Student: The target is the Fe2OG dioxygenase domain of the PKHD-type hydroxylase Tgr7_2199 from Thioalkalivibrio sulfidiphilus: KLSGAFFARYLPGMQYGAHVDDPVMGPEGGRYRTDVSVTVFIGEPQSYEGGELVVETDFGEQQVKLPAGHAVIYPSSSLHRVSPVTGGERLVAVAWAES

The starting binder is a nanobody: QVQLVESGGGSVQPGESLRLSCQASGRGSNLEAMAWYRQAPGKQRELVARIFRGGVELYGDSAWGRFTISRDNTRNTVYLQMTSLNVEDTAVYYCNGDHSLSIFGPGGGGYWGRGTQVTVSS

Predicted complex (target, then binder):
């Protein structure tokens, strides 16, 4: 099952600190597990500076900045952050899935 | 302890705009995240937008493209600029805040205001 999408917008100077995503989300009466986090890139990677999604994995940090329309999927329990945007605008859609 | 007070609600016609404000005060009111939720009659409360101290703006589908969240950390105040309002936006809008970097926070947790009514009617 895939959650509804939410939109995240980063302007220059913005970042997101290291965190994990909640293991259960949704309103009362509609709660679901968030086993997998999904980020869909909306802006082209060359349209903004910085703003890499950084995910910690068993094999080290993975930096992700994909072409528009592409998605990355990672465990919601993974520590992750978004490095500061230093130019342009980072726009992504985010969603979560039960595996 | 932390108090959140909303203002700016009111009655407007479809297509018009409103700007909501929410000021946090009291011990511990330097909140990591502030958000706007809304609840229409007979509906569950839903997240409209959330903003973090680092500035990142998160929008639900119903708000994307029409609403803008912003915050003034020096005043401990969060704003919601609503444009292109329609009748489906009629709801009580609640300010929420917490100390979490979690994308949605605790859902029903954190600190809540008493709400401000927004009514859109022709």
């Amino acid at each position: 099952k895939l959650s509804g999408a939410f939109f995240a917008r980063y302007l220059p100077g913005m970042q997101y600190g290291a965190h994990v995503d909640d293991p259960v989300m949704g309103p009362e009466g509609g709660r679901y597990r968030t086993d997998v986090s999904v980020t869909v890139f909306i802006g082209e990677p060359q349209s903004y500076e910085g703003g890499e999604l950084v995910v910690e994995t068993d094999f080290g940090e993975q930096q992700v900045k994909l072409p528009a329309g592409h998605a990355v999927i990672y465990p919601s329990s993974s520590l992750h952050r978004v490095s500061p945007v230093t130019g342009g605008e980072r726009l992504v859609a985010v969603a979560w899935a039960e595996s | 302890q932390v108090q959140l007070v909303e203002s700016g609600g009111g009655s407007v016609q479809p297509g018009e705009s409103l700007r909501l404000s929410c000021q946090a005060s009291g011990r511990g009111s330097n909140l990591e995240a502030m958000a706007w939720y809304r609840q229409a009659p007979g509906k569950q409360r839903e997240l409209v937008a959330r903003i973090f101290r680092g500035g990142v703006e998160l929008y639900g589908d119903s708000a994307w493209g029409r609403f803008t969240i912003s915050r003034d950390n020096t005043r401990n105040t969060v704003y919601l600029q609503m444009t292109s309002l329609n009748v489906e936006d009629t709801a009580v809008y609640y300010c929420n805040g917490d100390h979490s970097l979690s994308i949605f926070g605790p859902g029903g947790g954190g600190y809540w205001g008493r709400g401000t009514q927004v009514t859109v009617s022709s």

Numbering each chain sequentially, with no antibody scheme, where do they meet?

Tutor: The binder's CDR2 runs along a target strand, with backbone hydrogen bonds to F7 and R9. Binder F52, V56, L101 and I103 gather around target Y16, and CDR3 also reaches target F6, D22, M25 and W96. None of these binders has been made or tested; all structures and outcomes are predictions.

Student: What happens with E57K and S102E in the binder?

Tutor: The pair is computed to be strongly unfavorable. Binder E57 originally forms a salt bridge with target R9, and S102 hydrogen-bonds to target D22. The variant has no reliable pose, but each substitution would bring like charges together, so repulsion is a plausible cause.

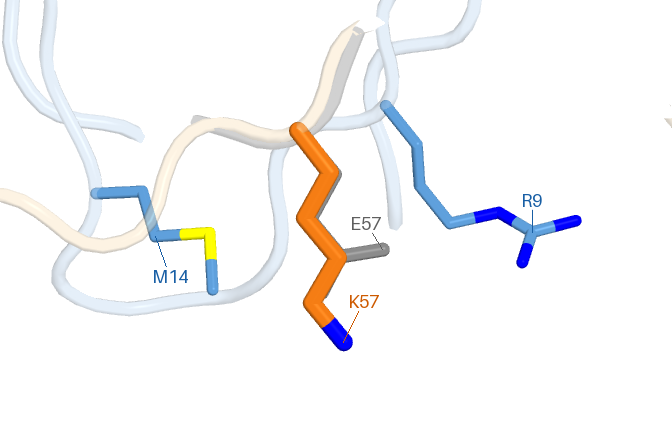
E57K beside target R9 and M14, with the old side chain gray, the new one orange and target residues blue. Dashes in these pictures mark polar contacts in a single prediction; some don't hold up in repeat predictions, and the text doesn't count them.

Student: What about G54K, Y59S and G105N?

Tutor: These are computed to be very unfavorable too, so the starting design stays. Binder S59 keeps the backbone bond to target F7, and K54, like the glycine, only grazes the target. Position 105 loses its faint touch on target D22, and binder L58 comes off target F6. No single substitution can be blamed.

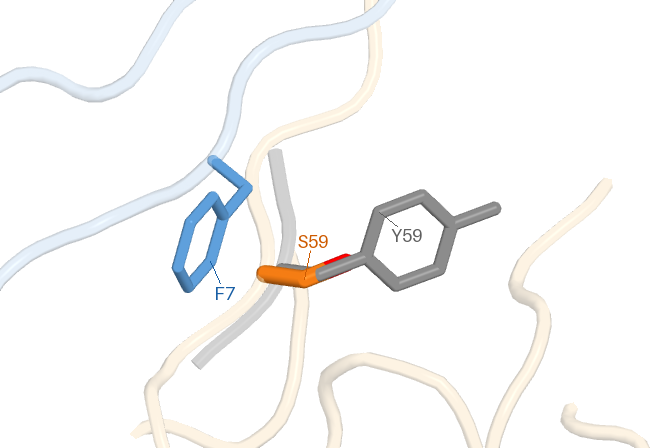
Y59S beside target F7.

Student: How do E57Q, F104E and G105P fare?

Tutor: They are computed to be favorable, and this becomes the best design so far. Binder Q57 keeps the backbone bond to target R9, with packing replacing the salt bridge. E104 gives up phenylalanine's packing against target F6, M25 and W96, while P105, like the glycine, brushes target D22. Binder L101 gains target H19, and L58 leaves target F6. With so much lost, the contacts don't readily explain the gain.

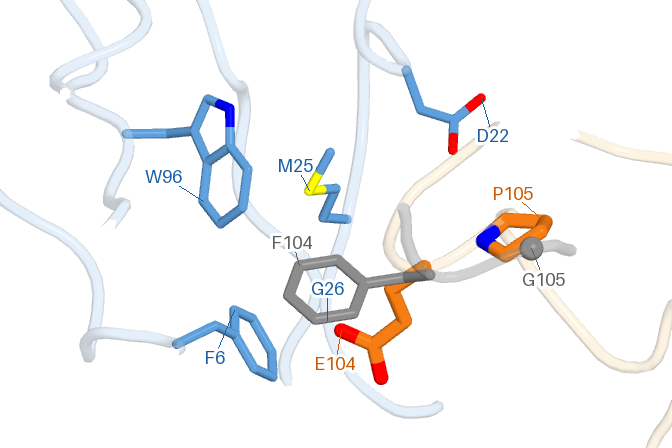
F104E and G105P near target F6, D22, M25, G26 and W96.

Student: And adding Y59F and P106Y to that?

Tutor: That variant is computed to be unfavorable. Binder F59 retains the backbone bond, and Y106 exchanges proline's contact with target D22 for F6, M25, G26 and P27. Binder L58 and E104 gain packing too, but L101 loses target G17 and H19, which may outweigh those additions.

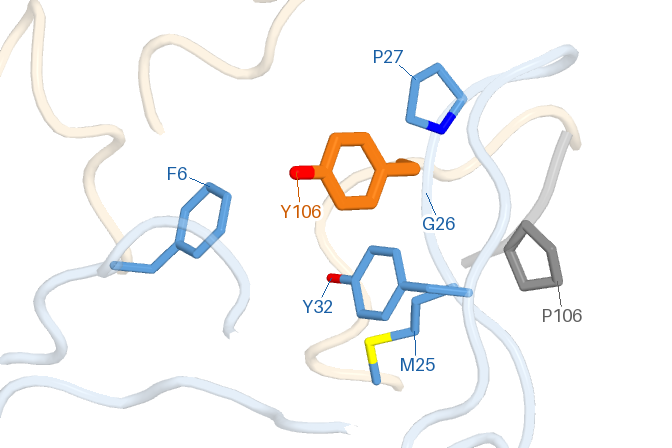
P106Y near target F6, M25, G26, P27 and Y32, with the old binder laid onto the new pose.

Student: What does L101M do alone?

Tutor: Here it is computed to be unfavorable. Methionine keeps leucine's backbone hydrogen bond and packing with target Y16 but loses G17 and H19, and binder W64 leaves target L91. The flexible chain seems to fill this spot less well in this design.

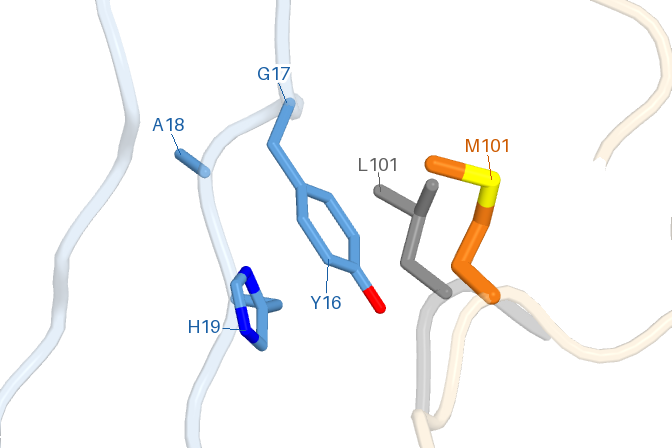
L101M beside target Y16, G17, A18 and H19.

Student: And S102H?

Tutor: Histidine is computed to be unfavorable. It hydrogen-bonds to target D22 as serine does and adds packing there, yet neighboring binder L101 stops packing against target Y16, G17 and H19. The larger ring may displace that part of the loop.

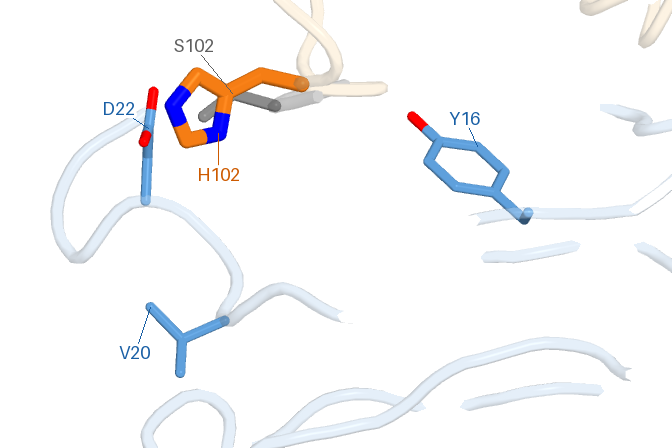
S102H near target Y16, V20 and D22.

Student: What comes of L58T with P106A?

Tutor: Together they are computed to be strongly favorable, and both join the best design so far. Binder T58 rests on target A8, as leucine does. Position 106 switches from target D22 to R31, and binder E104 gains a backbone hydrogen bond with target G26, though some packing on target R9 and G17 goes. Removing proline may let the loop settle, but neither substitution is seen alone.

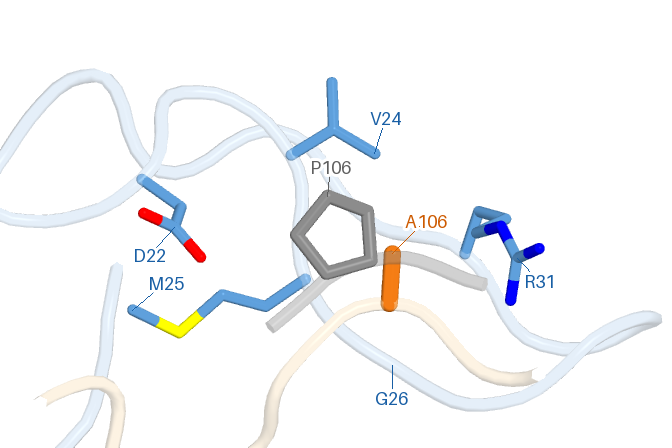
P106A near target D22, V24, M25, G26 and R31.

Student: How does F52I compare with that design?

Tutor: It is computed to be highly unfavorable. Phenylalanine lies against target Y16, whereas isoleucine finds no lasting contact. The pose shifts: binder V56 leaves target Y16, T58 leaves target A8, and G54 loses a backbone bond with target Q15. Binder E104 also nears the like-charged target D21. The aromatic ring probably helps seat all of CDR2.

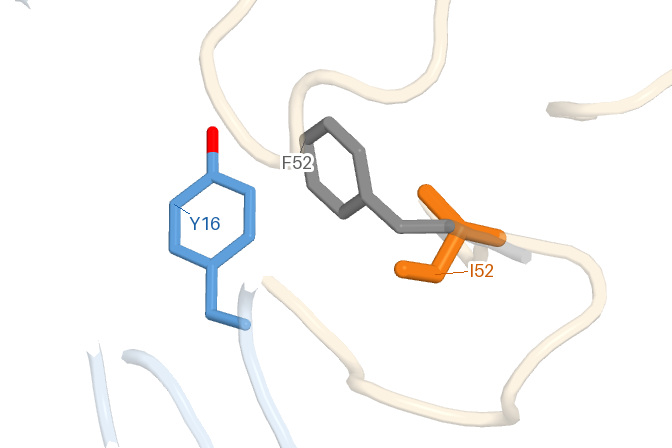
F52I beside target Y16.

Student: What about Y59F with I103L?

Tutor: The combination is computed to be strongly unfavorable. Binder I103 normally nestles among target F6, Y16, V94 and W96, and the variant cannot be placed with confidence. Leucine's different branching may fit that hydrophobic patch poorly, although losing binder Y59's hydroxyl could also matter.

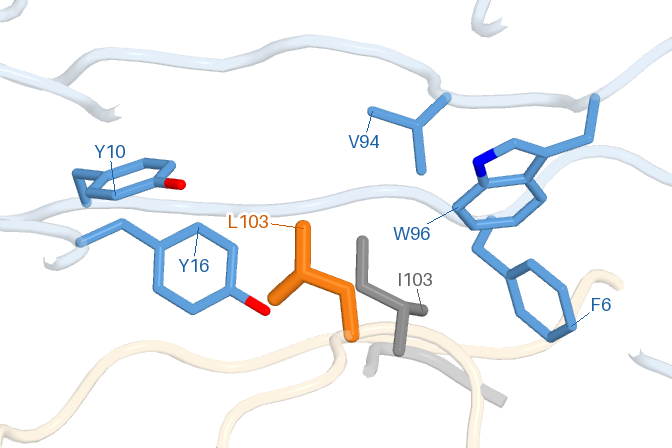
I103L near target F6, Y10, Y16, V94 and W96.

Student: And L101M, now with T58 and A106 in the binder?

Tutor: This time it is computed to be favorable, and it is carried forward. Methionine keeps leucine's contacts with target Y16 and H19 and adds G17. Binder S102 gains a hydrogen bond to target D22's backbone, plus packing on D22 and M25. The reversal suggests that methionine's fit depends on how the surrounding loops sit.

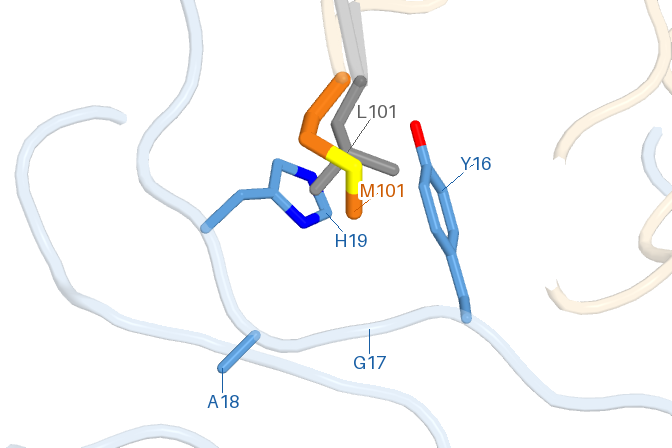
L101M near target Y16, G17, A18 and H19.

Student: What do T58S and I103P do?

Tutor: Their effect is computed to be very unfavorable. Without threonine's methyl, binder S58 only skims target A8. P103 keeps target W96 and gains M25, but loses F6, Y16 and V94. Proline probably cannot fill the patch as isoleucine does, though both substitutions may contribute.

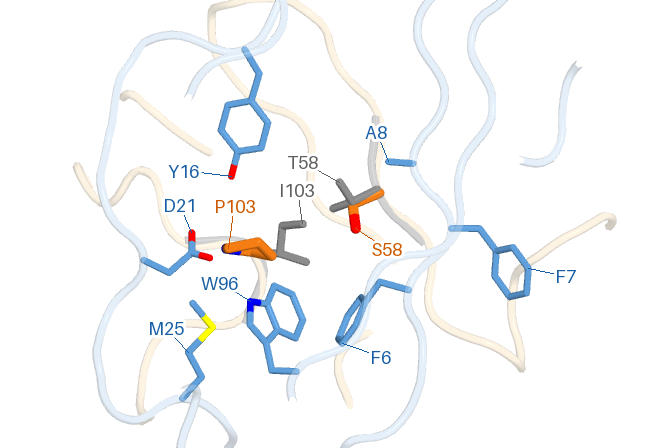
I103P and T58S near target F6, F7, A8, Y16, D21, M25 and W96.

Student: And I103F by itself?

Tutor: Phenylalanine there is computed to be unfavorable. It retains isoleucine's partners and adds target A8, while binder A106 gains target M25. The contacts don't account for the decline; perhaps the ring crowds the patch.

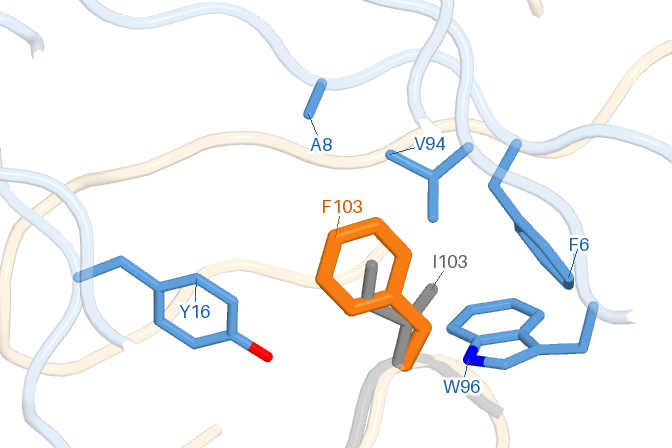
I103F among target F6, A8, Y16, V94 and W96.

Student: How about G55E and Y59L?

Tutor: This pair is computed to be highly unfavorable. Beforehand, binder G55 lightly touches target M14 and Q15, and Y59 pairs with target F7's backbone. Afterward, no dependable pose emerges. The CDR2 turn may need glycine's flexibility, or tyrosine may support the paired strand.

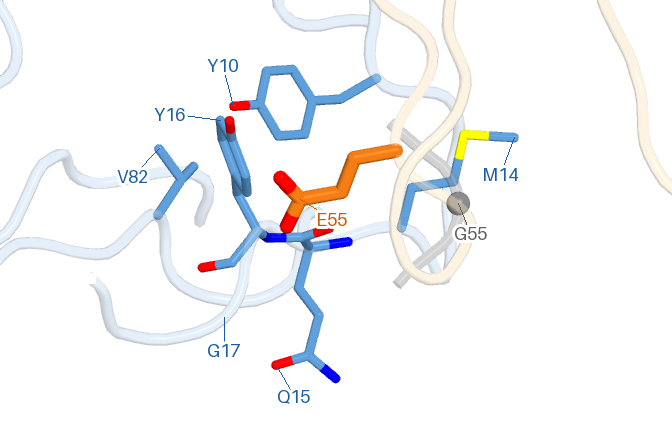
G55E near target Y10, M14, Q15 and Y16, with the variant laid onto the earlier design's pose.

Student: What follows from G55V, V56W and S102A?

Tutor: The variant is computed to be strongly unfavorable, and its placement is uncertain. Binder V56 normally fits against target Y10 and Y16, where tryptophan may be too bulky. Alanine lacks the hydroxyl that serine offers target D22, and valine at binder position 55 could strain the turn.

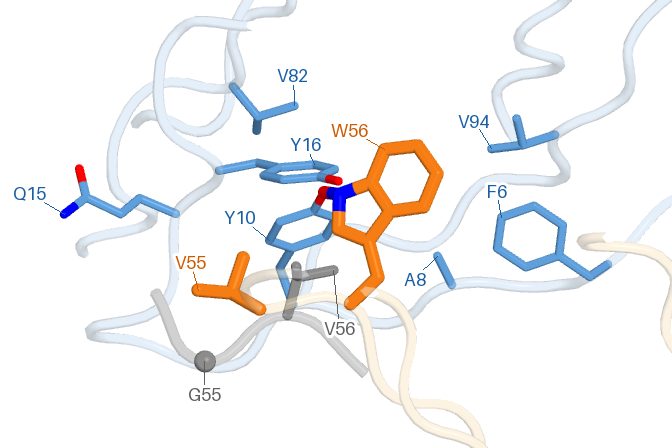
V56W and G55V near target residues including Y10, Q15 and Y16.

Student: And F52Y with Y59D?

Tutor: They are computed to be very unfavorable, with no trustworthy pose to inspect. One adds a hydroxyl to the ring that meets target Y16. The other puts a charge where the binder pairs with target F7. Burying either polar group could be costly.

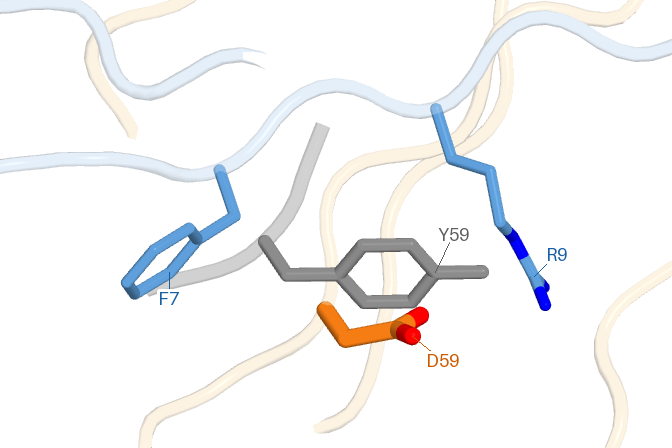
Y59D beside target F7 and R9.

Student: What if Y59D comes with G54T and S100D?

Tutor: That set is also computed to be strongly unfavorable, and its contacts cannot be assigned. Threonine may distort binder G54's backbone bond with target Q15. Binder S100 sits at the edge of target D22, so aspartate could be repelled. The share due to Y59D remains unknown.

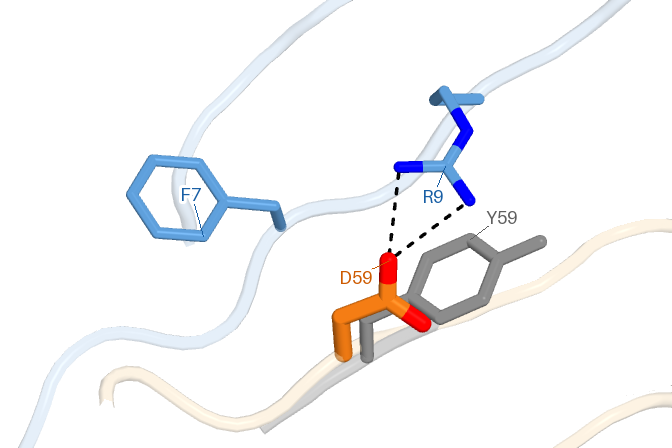
Y59D near target F7 and R9.

Student: How do V56G, Y59F and S102R turn out?

Tutor: As a group they are computed to be highly unfavorable, and no convincing arrangement is found. Glycine removes the side chain lying against target Y10 and Y16. Arginine complements target D22 in charge but may be too long for serine's place. Neither effect can be separated from Y59F.

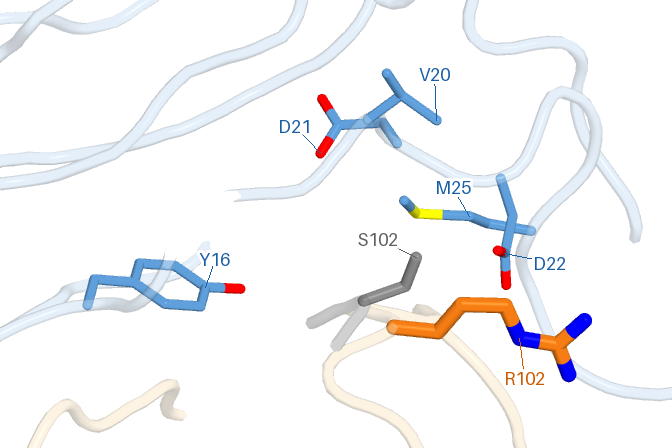
S102R near target Y16, V20, D21, D22 and M25, with the variant laid onto the earlier design's pose.

Student: Which design is best overall?

Tutor: The one carrying E57Q, L58T, L101M, F104E, G105P and P106A, computed to be far more favorable than the start: QVQLVESGGGSVQPGESLRLSCQASGRGSNLEAMAWYRQAPGKQRELVARIFRGGVQTYGDSAWGRFTISRDNTRNTVYLQMTSLNVEDTAVYYCNGDHSMSIEPAGGGGYWGRGTQVTVSS

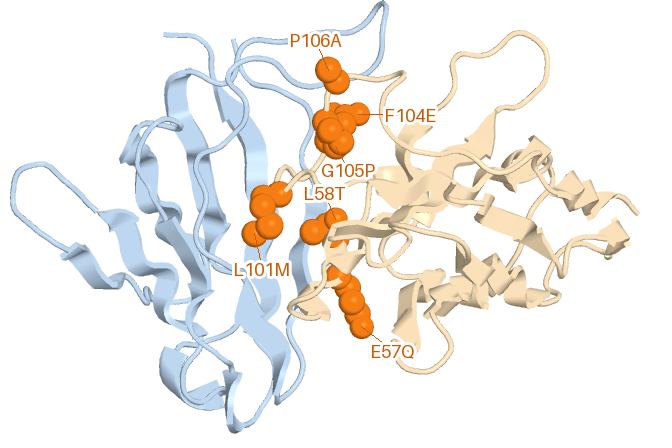
The final complex, with the target pale blue, the binder pale orange and side chains that differ from the start as orange spheres.

Student: So what does this target want from a binder?

Tutor: The predictions favor hydrophobic side chains around target Y16: the binder's aromatic F52, compact V56 and, once T58 and A106 are present, M101. They favor isoleucine at binder position 103 against target F6, Y16, V94 and W96, and a small hydrogen-bonding serine at 102 beside target D22.

Backbone bonds carry much of the remaining modelled interface, joining binder G54, Q57, Y59 and E104 to target Q15, R9, F7 and G26, respectively. Binder E104 also hydrogen-bonds to target Y32, while framework L47 covers target F6 and W64 covers target F7 and L91. Keeping binder G54, G55 and Y59 looks prudent, although their replacements always come with other substitutions.

The predictions argue against losing the ring at binder position 52, adding bulk at 102 or 103 and, more tentatively, placing like charges near target R9 or D22. They favor preserving the fit around target Y16 over simply adding contacts.